The binder covers a mostly helical surface of an anti-sigma factor antagonist from Alphaproteobacteria, where leucine, valine and several small residues lie among a tyrosine and a scattering of charged side chains.

Target sequence: MDLTTEHQGNQFTAFLSGQLKYQDNTEFRRLIEEINAAKVRNCVFDLSQLTAIDSAGLGMLVIASDNSETHGWEIVLRGVKGQVRKVLDLSRFDKLMTVIPDPSGE

Starting minibinder, 93 residues: SAEEDLRAAFRFAKRQLRALKEAGRPLTAEVYEKIRRVMERGRNGVSSPAYADAADTFLAMLRVFYGLEGLTDDERDFYHQFLLNFIDLFLAQ

Predicted complex (target, then binder):
């Protein structure tokens, strides 16, 4: 996965591109630590450039949800489409966090 | 070693989850607690961040799977397979 971030005021935005897979776990955990330390109100994970997610990637998002509750920030996924949308829909991630589909993707 | 103990814990979890899936049976409180205890014991024995993170990620996924309600059979089966897939990803390391 490739990762870029923005921190502006009370919002942290992480842009993920490529594929979120097992080997990304260490980098993703560092991202979560950075978000926790930023003391923001909410964090948006922009998945619009993410083409695939495996079982470990799903688990990384669960970890993000747990940390959001512990550290008091709100978690939002946006730009969800394609295989990533199908995985998140079937695993009912809408029960754990706000999931906003990509308006152009289906 | 502590790493081998955690790998054995993951193999135990895999056997339990595979047996439930093959039998078409739900994850009961008894089986959930059995897997959780074995995995936590293995997790607490390791100091490697990579191993600890893998165990923590799996335990979080298992907790969510056990706690989700109102799933269709297809949705439940999908998450069940994702748990098994995670174990395979770890064991392939």
């Amino acid at each position: 996965m490739d990762l870029t971030t923005e921190h502006q005021g009370n919002q942290f935005t992480a842009f993920l591109s490529g594929q979120l897979k097992y080997q990304d776990n260490t980098e993703f955990r560092r991202l979560i630590e950075e978000i926790n330390a930023a003391k923001v109100r909410n964090c948006v994970f922009d998945l619009s450039q993410l083409t695939a997610i495996d079982s470990a990637g799903l688990g990384m998002l669960v970890i993000a949800s747990d940390n959001s509750e512990t550290h008091g920030w709100e978690i939002v996924l946006r730009g969800v489409k394609g295989q990533v949308r199908k995985v998140l829909d079937l695993s009912r991630f809408d029960k754990l966090m706000t999931v906003i589909p990509d308006p152009s993707g289906e | 070693s502590a790493e081998e103990d955690l790998r054995a814990a993951f193999r135990f979890a895999k056997r339990q989850l595979r047996a439930l899936k093959e039998a078409g049976r739900p994850l009961t409180a008894e089986v959930y607690e059995k897997i959780r205890r074995v995995m936590e014991r293995g997790r607490n024995g390791v100091s490697s961040p990579a191993y600890a993170d893998a165990a923590d990620t799996f335990l979080a996924m298992l907790r969510v799977f056990y706690g989700l309600e109102g799933l269709t059979d297809d949705e439940r089966d999908f998450y069940h397979q994702f748990l098994l897939n995670f174990i395979d990803l770890f064991l392939a390391q």

All structures and binding outcomes described here are computed rather than measured.

In the starting design, binder helix 3 sets Thr57, Met61 and Val64 against a patch formed by target Gly59, Val62 and Leu96, while its Asp53 and Arg63 form salt bridges with target Arg29 and Asp66, respectively. The following loop meets target Arg92 and Lys95. Helix 4 runs from target Leu90 and Ser91 past Ser55 to Tyr22, largely presenting aromatic side chains. Each variant is built on and compared with the incumbent, the best design so far.

Assuming the binder acquires R63S/L89I, the complex is predicted to be far less stable. Binder Ser63, short and neutral, gives up the arginine's salt bridge to target Asp66. Near the end of helix 4, Ile89 rests on target Tyr22, which leucine only grazes. Elsewhere, binder Tyr79 gains a hydrogen bond to the backbone of target Ser91, but Leu71 and Phe86 lose their packing on target Arg92 and Tyr22. The missing salt bridge is a plausible cause, though not an isolated one.

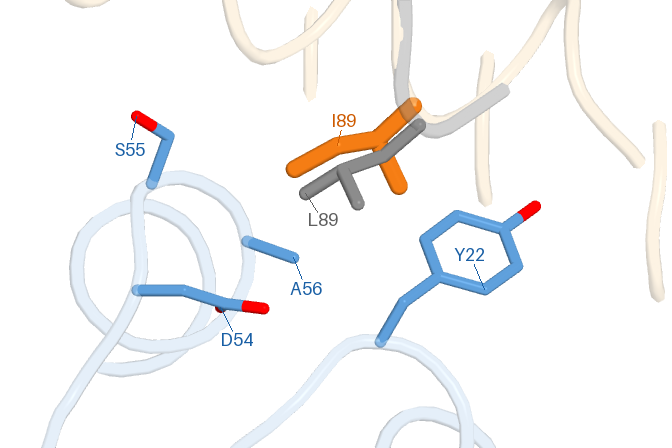
L89I beside target Tyr22, Asp54, Ser55 and Ala56, with the old side chain in gray, the new one in orange and target residues in blue. These views use one predicted model apiece and draw its polar contacts as dashes; the discussion ignores those that don't recur across predictions.

The F78Y/F86W variant is expected to bind the target less well. Both mutations enlarge a helix 4 aromatic and add a polar group. Binder residue 78 keeps target Leu90 but exchanges Val87 for Ser91, and residue 86 keeps target Tyr22 and Ser55 but loses Ala56. The lost nonpolar contacts may outweigh the hydrogen bond that binder Tyr79 again gains.

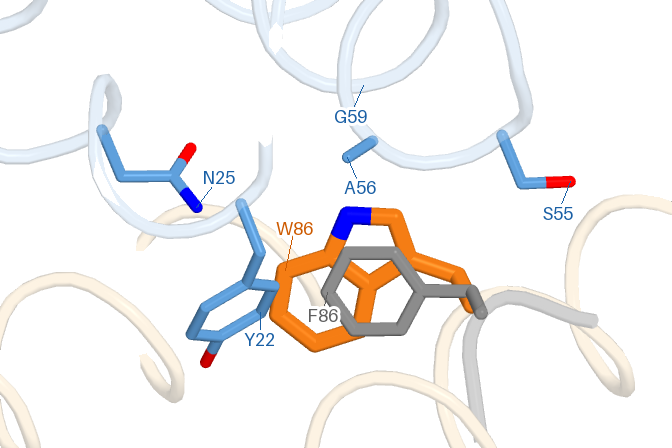
F86W with target Tyr22, Asn25, Ser55, Ala56 and Gly59.

A60M/L89W seems to hurt predicted binding severely. In the incumbent, binder Ala60 on helix 3 just reaches target Val62, Ile63 and Asp66, and Leu89 skims target Tyr22 and Asp54 through Ala56. Both replacements are bulkier, but the variant cannot be placed reliably on the target, so contacts offer no explanation.

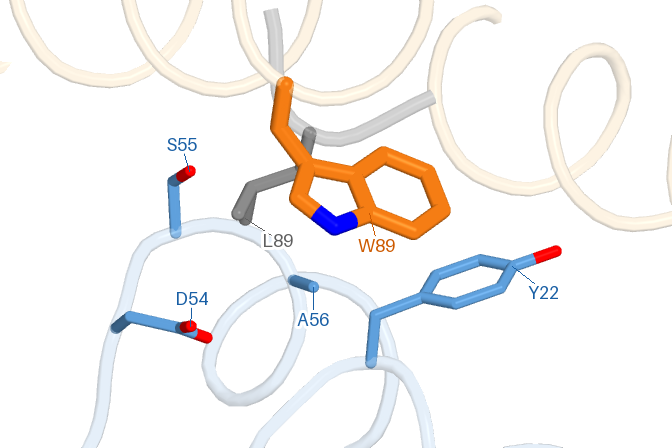
L89W with target Tyr22, Asp54, Ser55 and Ala56.

Modeling suggests that, upon A60I/E69Y, the binder loses much of its affinity. A branched side chain replaces alanine near target Ile63, and the binder's loop loses a negative charge at the edge of contact with target Lys95. The resulting arrangement is uncertain, and neither mutation can be singled out.

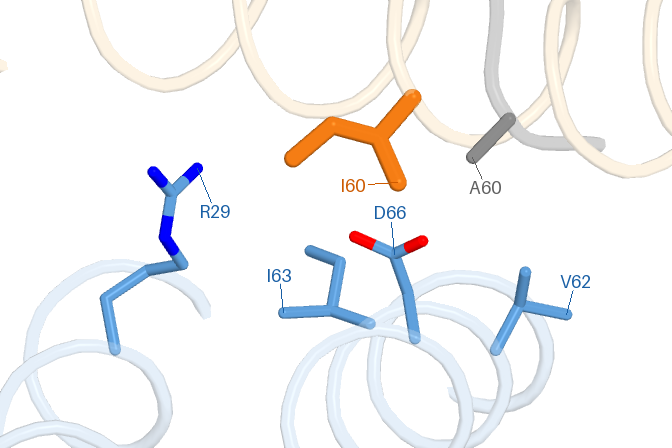
A60I with target Arg29, Val62, Ile63 and Asp66.

With E69M/Q93W introduced, computed affinity falls sharply. Binder Met69 brushes target Lys95 as the glutamate does, and the terminal Trp93 lies against target Tyr22 as the glutamine does. These unchanged contacts do not account for the loss.

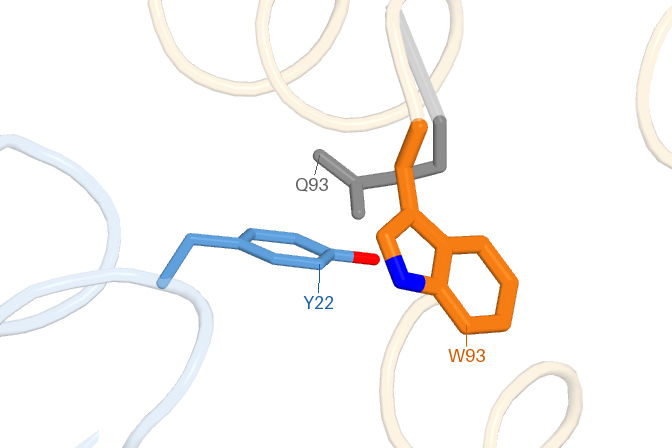
Q93W with target Tyr22.

On D53E/T57R, binding drops steeply, per the model. In the incumbent, binder Asp53 pairs with target Arg29 and Thr57 sits on target Gly59. Glycine lets a helix approach closely, so a long arginine may fit poorly there, but the variant has no dependable structure to support this reading.

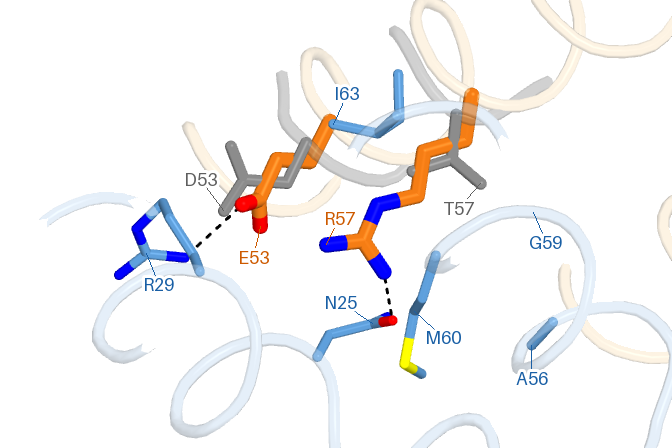
D53E/T57R with target Asn25, Arg29, Gly59 and Ile63.

If the binder acquires R63Y/L68E, the modeled complex is far less stable. Tyrosine cannot reproduce the salt bridge to target Asp66, and glutamate replaces the loop leucine that leans on target Lys95. Either change could matter; the new contacts are unknown because the binder's position is unresolved.

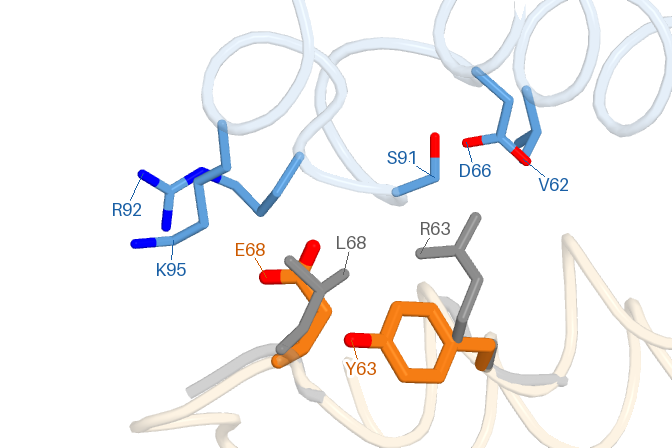
R63Y/L68E laid onto the incumbent's pose, with target Val62, Asp66, Arg92 and Lys95.

The L89E/F90L variant is predicted to bind more weakly. Binder Glu89 turns a light nonpolar contact into a negative charge close to target Asp54, which suggests repulsion. Binder residue 90 makes only marginal contact with target Tyr22 as either phenylalanine or leucine.

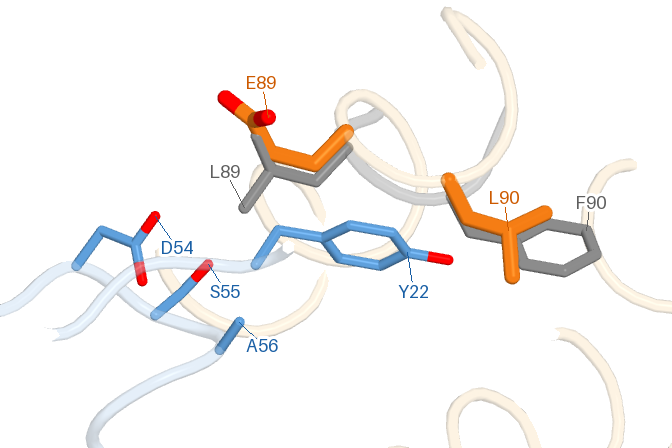
L89E/F90L with target Tyr22, Asp54, Ser55 and Ala56.

D74E/L84I appears to help modeled binding greatly. On helix 4, binder Asp74 has no lasting contact with the target, whereas glutamate, one methylene longer, reaches target Leu90. Residue 84 has no consistent target partner before or after, so any effect there is presumably indirect. Binder Thr57 also gains packing on target Ile63, and Tyr79 a hydrogen bond to the backbone of target Ser91. The extra reach may contribute, but the mutations are not separated. Both are carried forward in the new incumbent.

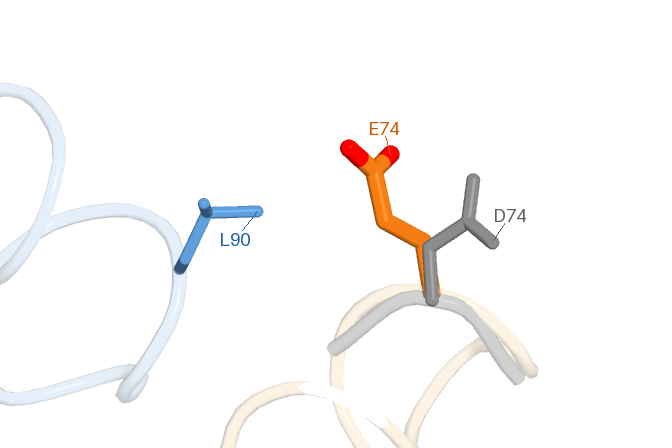
D74E with target Leu90.

Modeling indicates that, upon F86W/F90I, the binder loses a great deal of affinity. Binder Trp86 retains target Tyr22 and Ala56 but leaves Ser55. Ile90 contacts target Tyr22, as Phe90 does in this incumbent, while binder Leu89 comes away from target Asp54. Both variants containing Trp86 lose part of the phenylalanine's footprint, hinting that the larger ring fits this patch less well.

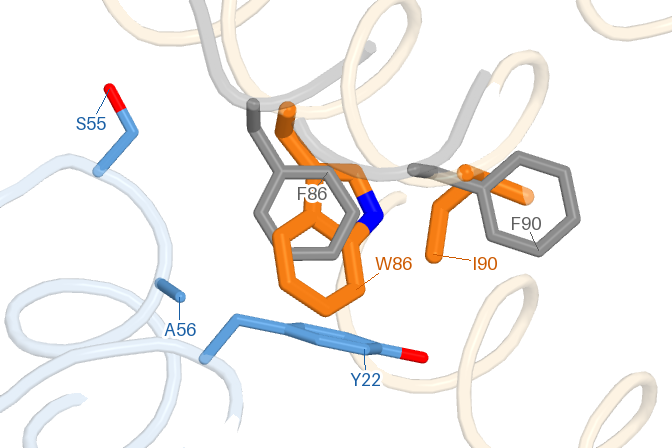
F86W/F90I with target Tyr22, Ser55 and Ala56.

With A60V/V64E in place, predicted affinity falls a long way. Binder Val60 makes firmer contact than alanine with target Ile63 and Asp66, and Glu64 still lies on target Leu96, but now brings a charge to a nonpolar partner, a likely penalty. On helix 4, binder Leu89 gains target Ala56, while Phe86 and Phe90 both lose target Tyr22.

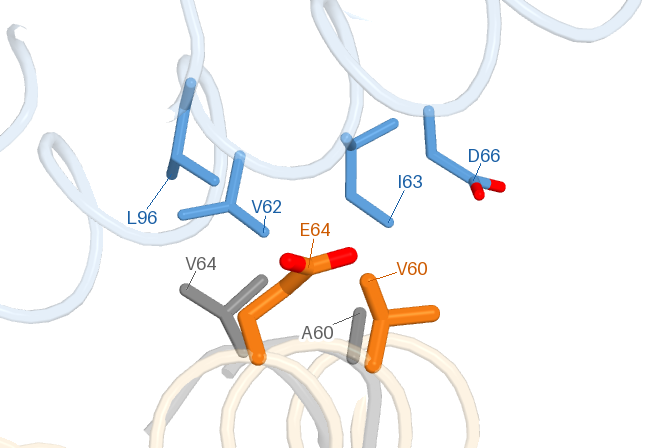
A60V/V64E with target Val62, Ile63, Asp66 and Leu96.

On Y79W/F82V, binding rises, per the model. Binder Trp79 preserves the hydrogen bond to the backbone of target Ser91 and the packing on that residue, and its larger ring also reaches target Phe93. Val82, although smaller than phenylalanine, keeps the packing on target Ser55 and Leu58 and the backbone hydrogen bond to Ser55. Binder Val64 picks up target Val62. The added aromatic contact is a plausible source of the gain, though Y79W is not tested alone. This variant becomes the incumbent.

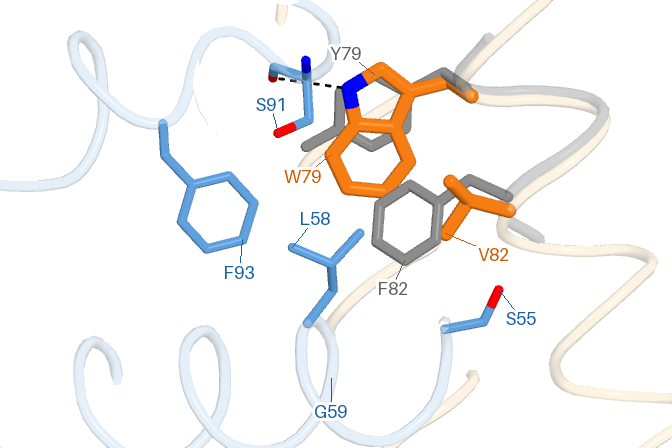
Y79W/F82V with target Ser55, Leu58, Ser91 and Phe93.

Assuming the binder acquires D53N/F86Y, the complex is computed to be about as stable as before. Binder Asn53 stays against target Arg29 but loses the salt bridge and backbone hydrogen bond to it, along with a hydrogen bond to target Asn25. Tyr86 covers target Tyr22, Ser55 and Ala56 just as phenylalanine does. Those polar bonds may add little net stability, unless the tyrosine offsets their loss. The incumbent stays.

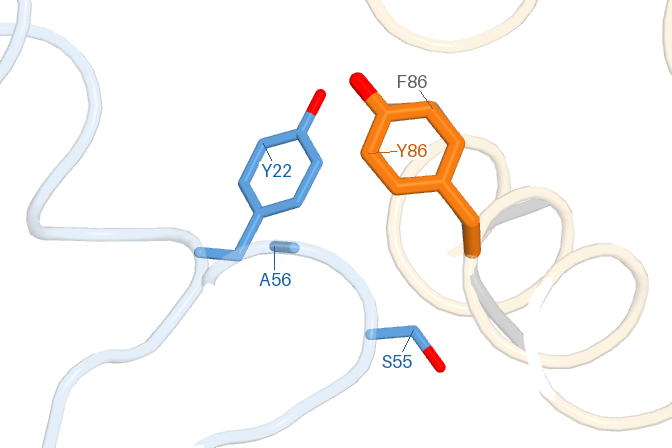
F86Y with target Tyr22, Ser55 and Ala56.

The D5E/V82E variant is expected to bind about equally well and is not adopted. Binder residue 5, on helix 1, makes no persistent target contact in either form. Glu82 keeps target Leu58 and the backbone hydrogen bond to target Ser55, trading packing on that serine for a further hydrogen bond. Having a polar partner may be what makes the charge tolerable.

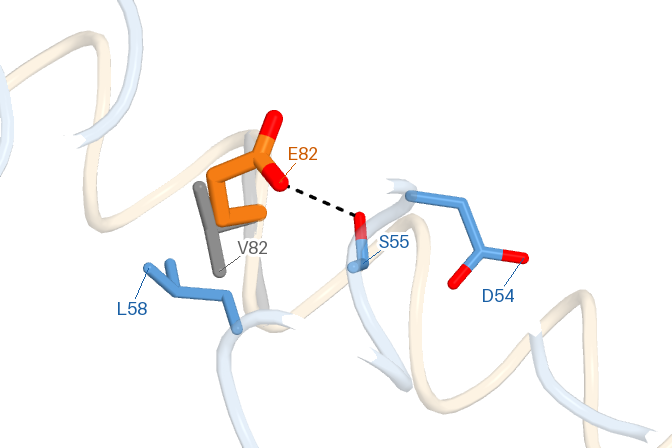
V82E with target Asp54, Ser55 and Leu58.

V82A/N85D seems neutral for predicted binding, leaving the incumbent in place. Binder Ala82 scarcely reaches target Ser55 and Leu58 and loses its hydrogen bond, while residue 85 remains at the fringe of target Ser55. Neighbors appear to compensate: binder Phe78 now meets target Leu58, and Phe86 forms a backbone hydrogen bond to target Ser55, although Met61 loses target Val62.

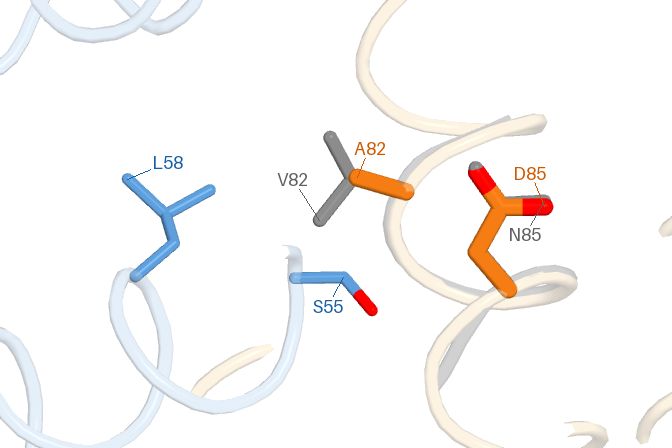
V82A/N85D with target Ser55 and Leu58.

Modeling suggests that, upon L68D/E75I, the binder suffers a large loss of affinity. In the incumbent, binder Leu68 lies along target Lys95, and Glu75 on helix 4 contacts target Leu90 and Arg92. No trustworthy placement emerges for the variant. As with L68E, an acid at position 68 accompanies a poor result despite the nearby lysine, so nonpolar packing may matter more there than charge pairing.

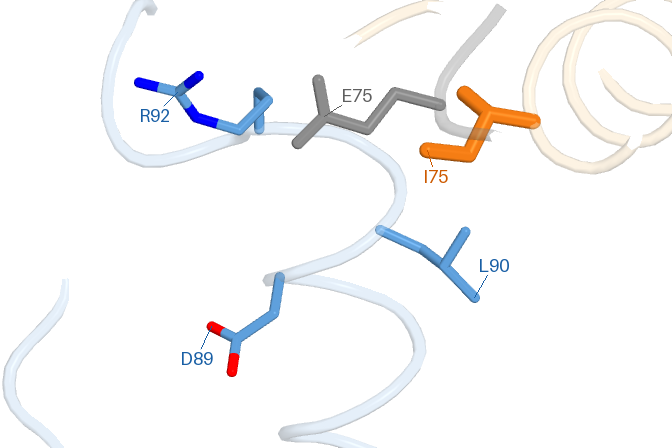
E75I with target Asp89, Leu90 and Arg92.

With A60M/L68F introduced, computed affinity holds steady, and the incumbent is retained. Binder Met60 settles on target Val62, Ile63 and Asp66, which alanine hardly reaches. Phe68 keeps target Lys95 and adds Leu96, and binder Glu69 gains a backbone hydrogen bond to that lysine. These gains may be offset as binder Val64 loses target Val62 and Phe86 loses target Tyr22. Methionine fits in this setting, so bulk at position 60 is not a sufficient explanation for the earlier losses.

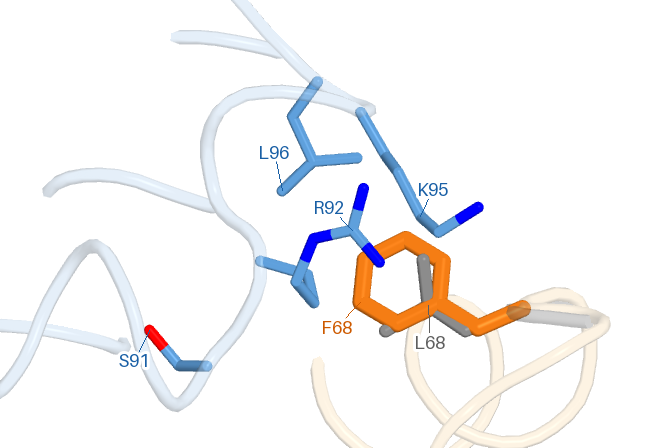
L68F with target Ser91, Arg92, Lys95 and Leu96.

The highest-ranked design carries D74E/Y79W/F82V/L84I. It is predicted to bind far better than the starting design, and its interface is modeled with confidence.

Final sequence: SAEEDLRAAFRFAKRQLRALKEAGRPLTAEVYEKIRRVMERGRNGVSSPAYADAADTFLAMLRVFYGLEGLTDEERDFWHQVLINFIDLFLAQ

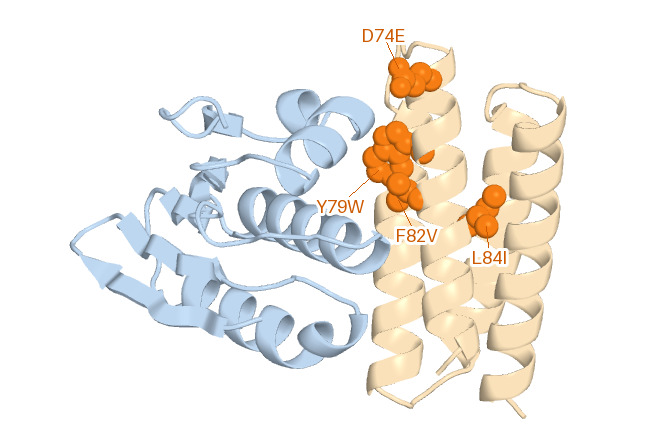
The whole final complex, with the target in pale blue, the binder in pale orange and the side chains that differ from the start as orange spheres.

The predictions favor a largely nonpolar interface carried by binder helices 3 and 4. On helix 4, they favor Glu74 and Glu75 reaching target Leu90, Phe78 on target Val87 and Leu90, and an aromatic hydrogen-bond donor at 79, where tryptophan engages both the backbone of target Ser91 and Phe93. Binder position 86 suits phenylalanine or tyrosine across target Tyr22, Ser55 and Ala56, while position 82 is permissive, accepting valine, alanine or glutamate. On helix 3 and the loop, the favored arrangement has Thr57 and Met61 over target Gly59, Arg63 paired with target Asp66, and hydrophobic residues at 64 and 68 against target Leu96 and Lys95. The charge at binder position 53 appears dispensable.

The predictions disfavor acids at binder positions 64, 68 and 89, tryptophan at 86, arginine at 57 and replacement of Arg63. Because every variant changes a pair of residues, each of these single-position preferences remains an inference.